# Side-chain changes in a minibinder against a carboxymuconolactone decarboxylase-like protein

The target was a carboxymuconolactone decarboxylase-like domain-containing protein.

Target sequence: MSTNARTSERNNVPDTDNAPGESEALEYVNQMARARGYVLPYHKLMARADLDVLKAANGLVSAAYTRQRRLDKATKELIFITSLTVLKASPGHIAGHIRVALDLGVSPEEVLEAIEIALPEAGVVAFQHGFEVWADVVGATGIEPTVEVHGSAG

Starting binder sequence: MSLSLEDKALIYMAVGDIAKGSKDPKEDAKNFLESKRELYKNVDEEDKPFVQRVINELEKIIRR

Modelled complex:
Amino acid sequence: MSTNARTSERNNVPDTDNAPGESEALEYVNQMARARGYVLPYHKLMARADLDVLKAANGLVSAAYTRQRRLDKATKELIFITSLTVLKASPGHIAGHIRVALDLGVSPEEVLEAIEIALPEAGVVAFQHGFEVWADVVGATGIEPTVEVHGSAG
Amino acid sequence: MSLSLEDKALIYMAVGDIAKGSKDPKEDAKNFLESKRELYKNVDEEDKPFVQRVINELEKIIRR
């Protein structure tokens, strides 16, 4: 049967040799590194595994999100923060977008409201995740009880 | 060159990961700082304040 992979060596990643396709992947990763000063481990893996899909994904991010369209930058950031909260994206990823929103002039309270929108439909677990990231970024502090609390010492 | 919203968010994520999750924050911050100083030279004027904020944060980590 022809179910044998004719490219079983595809899983063998050449070192720094100029294999066909590897030179293009390296150049694309270097371009990303120069433009951002940082390349995600996911991008490094994807560039080798399927460069065309990585390029398409980055093109979609550009077309839908980073390119100037009708929604302003602040609105797009708030939508992104809410979406990442619902998905329980890593705290660092959520924090990065919160900081961009603040740089754009969005208030800490407006960011909080965007995160709170996640609560009615996505529930407290997603909301708490985004809320705690927000609190850390903006330096929010909690209210401590001044009465003895039953069974909560731990 | 200009930095996208995504570029800025990912740079901030990287700075935060260095500050809070790195095994060697000073070394990682030194390495990241070198590329950010080069980035400063190449970005459009409108993005220089952002890159300067990132540079300042990295320098703070190195001095701890």

All structures and binding effects described here were computed, and experiments would be needed to confirm them.

## Round 1: Glutamate in place of Lys8

The first mutation put glutamate in place of Lys8, a residue in the binder's first helix that only grazed the target's Val100. Computed binding went down, and the starting sequence remained the working design. Glutamate made the same marginal contact, so the contacts did not explain the loss, although the reversal of charge may have mattered.

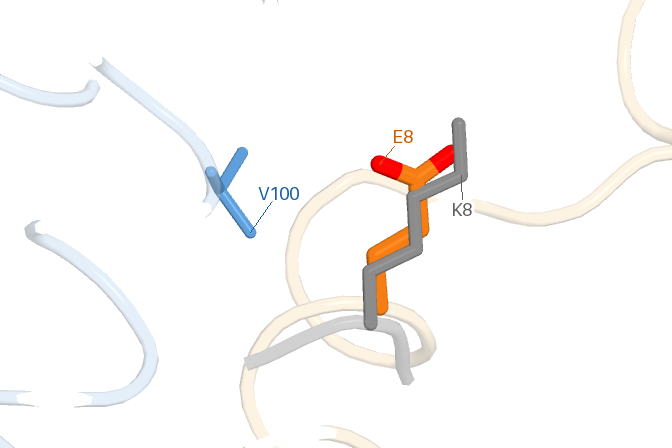
Glutamate (orange) in place of the binder's Lys8 (gray), with the target's Val100 in blue. These views use one predicted model apiece and draw its polar contacts as dashes; some don't hold up in repeat predictions, and the text doesn't count them.

## Round 2: Lysine in place of Ile11

Lysine was tried in place of Ile11, which brushed the target's Arg36 from the binder's first helix. Predicted affinity fell sharply, and the mutation was dropped. The variant could not be placed reliably on the target, leaving its contacts unknown. A positive side chain may have been unwelcome beside a positive arginine.

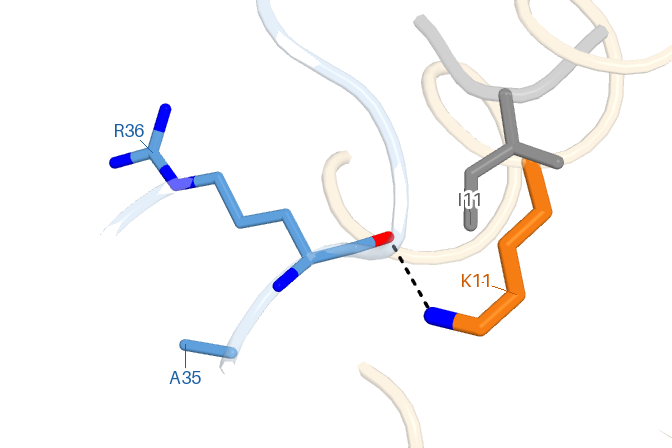
Lysine in place of the binder's Ile11, with target residues Ala35 and Arg36.

## Round 3: Mutations at positions 8, 10 and 50

The binder received glutamate in place of Lys8, glutamate in place of Leu10 and, in its third helix, methionine in place of Phe50. Leu10 had rested against the target's Arg36 and Leu40, while Lys8 and Phe50 had only skimmed the target's Val100 and Asp103, respectively.

The combination was predicted to be strongly deleterious and was discarded. No dependable bound structure emerged. Burying a charge where leucine had met a hydrophobic neighbour was a plausible cause, but the position 8 mutation had already been unfavorable alone, and the effects could not be separated.

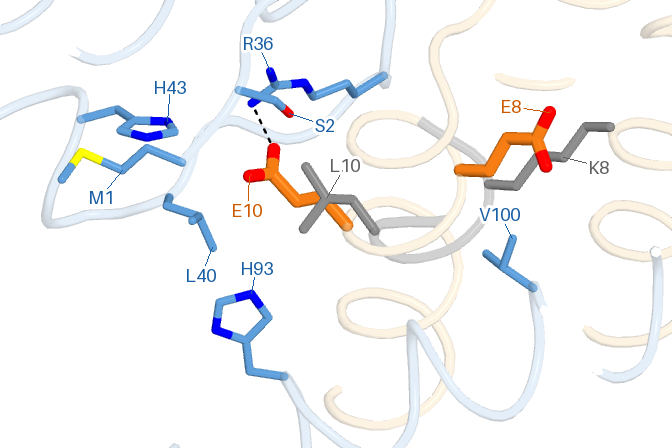
Glutamates in place of the binder's Leu10 and Lys8, with target residues including Arg36, Leu40, His93 and Val100.

## Round 4: Histidine in place of Tyr12

This round put histidine in place of Tyr12 in the binder's first helix. The tyrosine lay against the target's Arg99, Val100 and Asp103 and formed a hydrogen bond with that aspartate. Computed binding went down steeply, so tyrosine stayed. How the variant would sit on the target was uncertain. Histidine is also aromatic and can form hydrogen bonds, but it was probably too short to cover the same surface and reach Asp103.

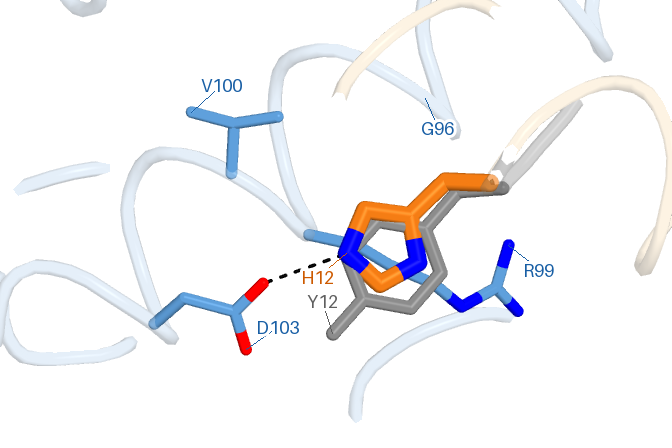
Histidine in place of the binder's Tyr12, with target residues Gly96, Arg99, Val100 and Asp103.

## Round 5: Mutations at positions 35 and 50

Glycine in place of Ser35, in the binder's second helix, was paired with glutamate in place of Phe50. The serine had lightly touched the target's Gly37, and the phenylalanine its Asp103. A large fall in predicted affinity followed, and neither mutation was kept. With no trustworthy bound structure, either could have been responsible: glycine tends to destabilize helices, and glutamate might have repelled Asp103 or removed hydrophobic support from the binder's fold.

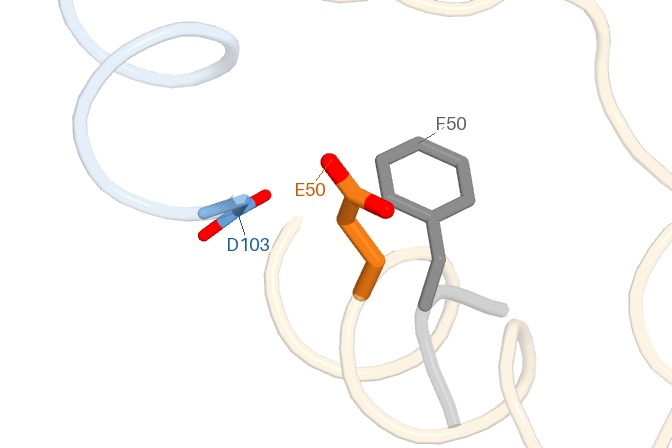
Glutamate in place of the binder's Phe50, with the target's Asp103.

## Round 6: Glutamate in place of Tyr12

Next came glutamate in place of the binder's Tyr12, whose ring spanned the target's Arg99, Val100 and Asp103. The mutation was predicted to be highly deleterious, and the working design stood. The new contacts could not be established. Although glutamate might in principle have paired with Arg99, it probably sacrificed the ring's broad contact while bringing a negative charge toward Asp103.

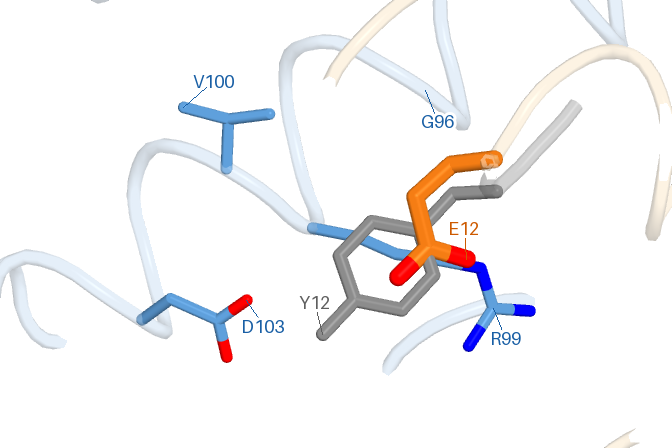
Glutamate in place of the binder's Tyr12, with target residues Gly96, Arg99, Val100 and Asp103.

## Round 7: Mutations at positions 12 and 53

Asparagine in place of Tyr12 was combined with lysine in place of Arg53. Both original binder residues engaged the target's Asp103, the tyrosine through its hydrogen bond and the third-helix arginine through a salt bridge. Computed binding went far down, and the pair was set aside. No binding arrangement could be assigned with confidence. Lysine's share was unknown, but the result fitted the idea that smaller polar residues could not stand in for Tyr12.

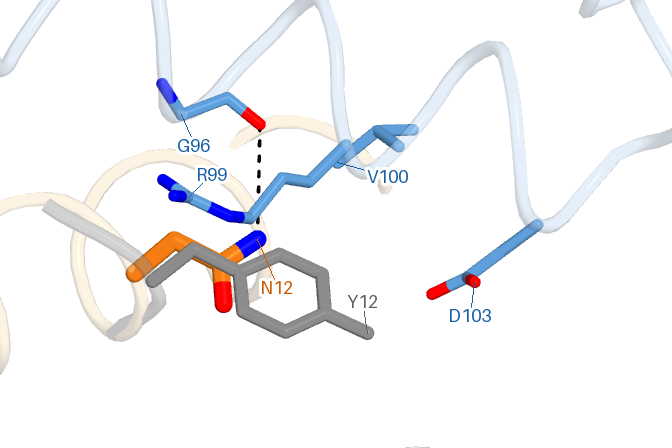
Asparagine in place of the binder's Tyr12, with target residues Gly96, Arg99, Val100 and Asp103.

## Round 8: Histidine in place of Gly16

Histidine was introduced in place of Gly16, a position in the binder's first helix with no consistent target contact. Predicted affinity rose, and this variant became the working design. His16 settled against the target's Pro91, Gly92 and Ala95, while the binder's Tyr12 gained contact with the target's Gly96. These small target residues apparently left room for a ring to fill. Replacing a flexible glycine may also have steadied the helix.

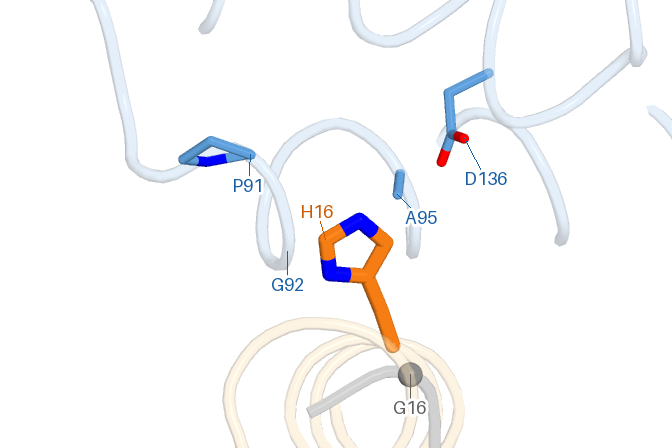
Histidine in place of the binder's Gly16, with target residues Pro91, Gly92, Ala95 and Asp136.

## Round 9: Phenylalanine in place of Leu5

Near the start of the binder's first helix, phenylalanine went in place of Leu5, which nestled against the target's Tyr65 and Lys73. The mutation was predicted to be deleterious, and leucine was retained. Phenylalanine kept both contacts and also reached the target's Val100, so lost contacts were not the explanation. The larger, stiffer side chain may simply have fitted less comfortably.

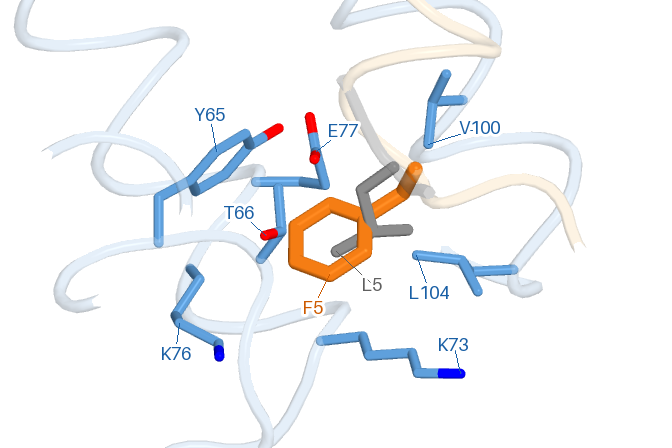
Phenylalanine in place of the binder's Leu5, with target residues including Tyr65, Lys73 and Val100.

## Round 10: Mutations at positions 1 and 36

This round combined histidine in place of Met1, in the binder's opening loop, with glutamine in place of Lys36, in its second helix. In the working design, Met1 touched the target's Ala35, and Lys36 formed a hydrogen bond with the backbone of the target's Arg36.

Computed binding went up, and both mutations were carried forward. His1 kept the Ala35 contact and added a hydrogen bond to that residue's backbone. Gln36 preserved the bond to Arg36, against which the binder's Leu39 now rested too. The new bond may have helped, as may removing a positive charge near the arginine, but neither mutation was tested alone.

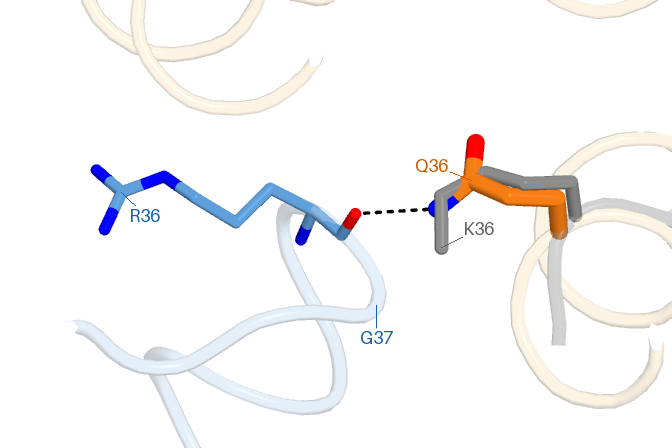
Glutamine in place of the binder's Lys36, with target residues Arg36 and Gly37.

## Round 11: Glutamine in place of Glu57

Glutamine was tried in place of Glu57, which formed a salt bridge from the binder's third helix to the target's Arg99. The mutation was predicted to be about neutral and was not adopted. Gln57 retained only a faint contact with the arginine. The bridge therefore seemed to contribute little, as is common for charge pairs that compete with water.

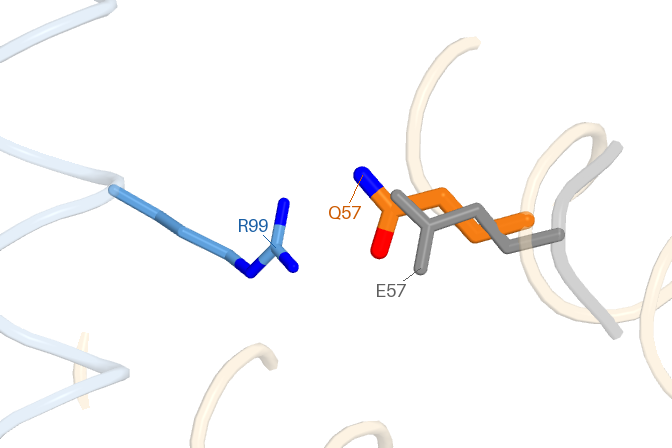
Glutamine in place of the binder's Glu57, with the target's Arg99.

## Round 12: Mutations at positions 5 and 8

The binder's first helix received lysine in place of Leu5 and glutamate in place of Lys8. Leu5 had lain against the target's Tyr65 and Lys73, and Lys8 had just reached its Val100. Predicted affinity fell a long way, and both mutations were rejected. The variant had no well-defined position on the target. Lysine may have spoiled a hydrophobic contact and repelled Lys73, adding to the cost already seen for glutamate at position 8.

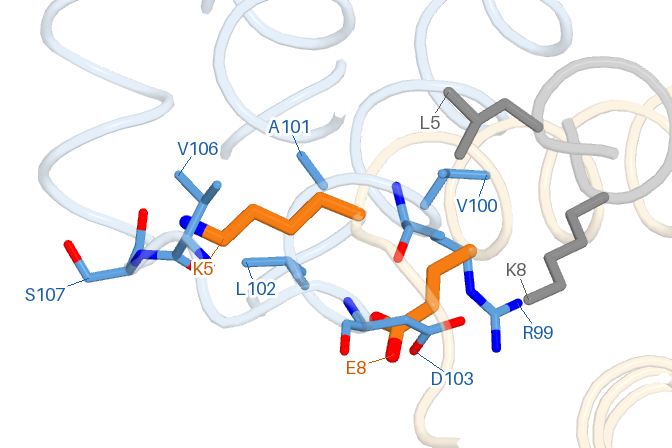
Lysine in place of the binder's Leu5 and glutamate in place of its Lys8, laid onto the earlier design's pose, with target residues including Arg99, Val100 and Asp103.

## Round 13: Mutations at positions 16, 18 and 39

The binder mutations were serine in place of His16, valine in place of Ile18 and tyrosine in place of Leu39. His16 had covered the target's Pro91, Gly92 and Ala95, nearby Ile18 had no lasting target contact, and Leu39 had met the target's Arg36 from the second helix.

Together they were predicted to be severely deleterious, and none was kept. Ser16 only brushed Gly92 and Ala95, and Val18 still had no stable partner. Tyr39 lay along the target's Ala35, Arg36 and Gly37 and formed a hydrogen bond with the Ala35 backbone, while the binder's His1 lost its own bond there. The binder's Leu10 and Ser35 also lost their respective contacts with Arg36 and Gly37, although its Arg53 now pressed against the target's Asp103. Shrinking residue 16 was a likely cost, and the tyrosine may have displaced its neighbours, but neither effect was isolated.

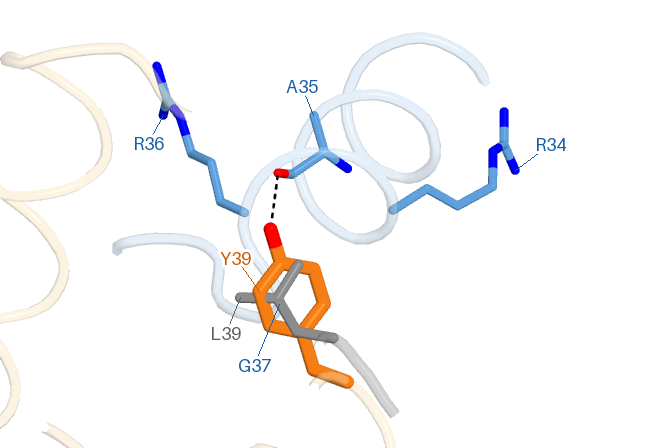
Tyrosine in place of the binder's Leu39, with target residues Arg34, Ala35, Arg36 and Gly37.

## Round 14: Mutations at positions 1, 14 and 21

Methionine returned in place of His1, alongside lysine in place of Ala14 and serine in place of Gly21 in the binder's first helix. His1 had touched the target's Ala35 and bonded to its backbone, Ala14 had contacted the target's Tyr38, and Gly21 had no regular target partner.

Predicted affinity rose, and all three entered the working design. Met1 touched Ala35 without the hydrogen bond, Lys14 lay against Tyr38, and Ser21 made no persistent contact. The binder's Leu10 gained a backbone hydrogen bond to Tyr38 and its Phe32 reached the target's Gly37, while its Leu39 left the target's Arg36. Lysine's long chain may have suited the aromatic ring, and serine may have stiffened the helix, but the credit belonged to the set. The His1 hydrogen bond appeared dispensable here.

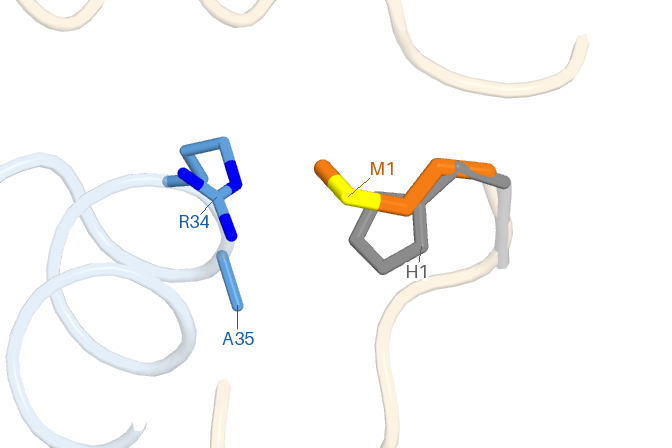
Methionine in place of the binder's His1, with target residues Arg34 and Ala35.

## Round 15: Valine in place of Leu3

Valine was put in place of Leu3, a binder loop residue in glancing contact with the target's Ala35. Computed binding was essentially unchanged, so leucine stayed. The shorter valine had no sustained target contact, suggesting that the original one mattered little.

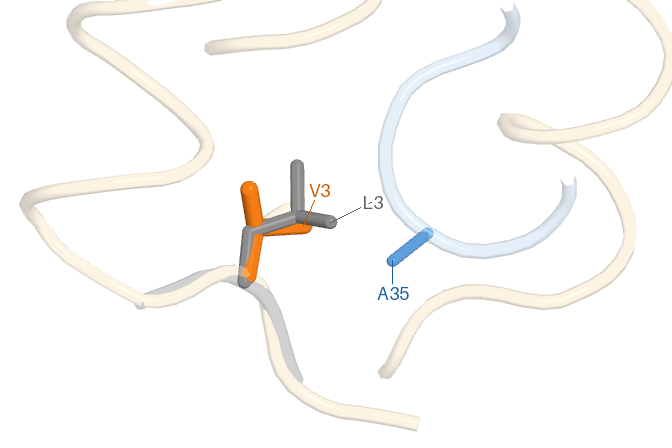
Valine in place of the binder's Leu3, with the target's Ala35.

## Round 16: Mutations at positions 14, 16 and 35

The binder received alanine in place of Lys14, glutamate in place of His16 and isoleucine in place of Ser35. On the target, Lys14 had contacted Tyr38, His16 had covered Pro91, Gly92 and Ala95, and Ser35 had touched Gly37 and formed a hydrogen bond with its backbone.

Computed binding went down heavily, leaving the working design as it was. Ala14 and Ile35 still touched Tyr38 and Gly37, but the hydrogen bonds from binder positions 10 and 35 disappeared. Of histidine's partners, Glu16 kept only Gly92. It formed a salt bridge with the target's Arg99, which lost its bridge to the binder's Glu57, and it sat close to the target's negative Asp136. Repulsion, reduced packing and lost hydrogen bonds could all have contributed.

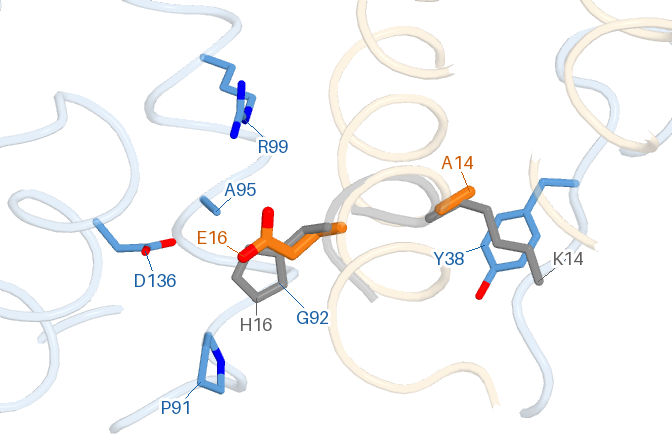
Glutamate in place of the binder's His16 and alanine in place of its Lys14, with target residues including Tyr38, Gly92, Arg99 and Asp136.

## What the predictions favored

The best design came from round 14, with predicted affinity far above that of the start. It carried lysine in place of Ala14, histidine in place of Gly16, serine in place of Gly21 and glutamine in place of Lys36.

Final binder sequence: MSLSLEDKALIYMKVHDIAKSSKDPKEDAKNFLESQRELYKNVDEEDKPFVQRVINELEKIIRR

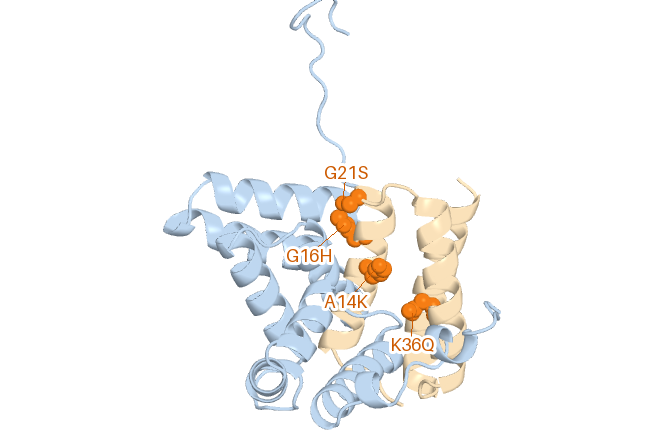
The whole final complex, with the target in pale blue, the binder in pale orange and side chains that differ from the start as orange spheres.

The binder's first helix carried most of the modelled interface. The predictions favored tyrosine at position 12, spanning the target's Gly96, Arg99, Val100 and Asp103, and histidine at position 16, over its Pro91, Gly92 and Ala95. They also favored aliphatic side chains at binder positions 5, 10 and 11: Leu5 against the target's Tyr65 and Lys73, and Leu10 and Ile11 beside its Arg36. Leu10, however, was only changed in combination.

Around the target's Arg36, Gly37 and Tyr38, the favored binder offered a salt bridge from Asp7, packing from Lys14 and Phe32, and hydrogen bonds to the backbone from uncharged Ser35 and Gln36, though their separate contributions were not established. The binder's Leu3 and Glu57 tolerated conservative mutations.

The predictions disfavored smaller polar residues at binder position 12, phenylalanine at 5, glutamate at 8 and lysine at 11. Combined mutations also argued, less directly, against charging the hydrophobic positions 5, 10 and 50 or giving up the ring at 16, especially where a new charge would face a like charge on the target.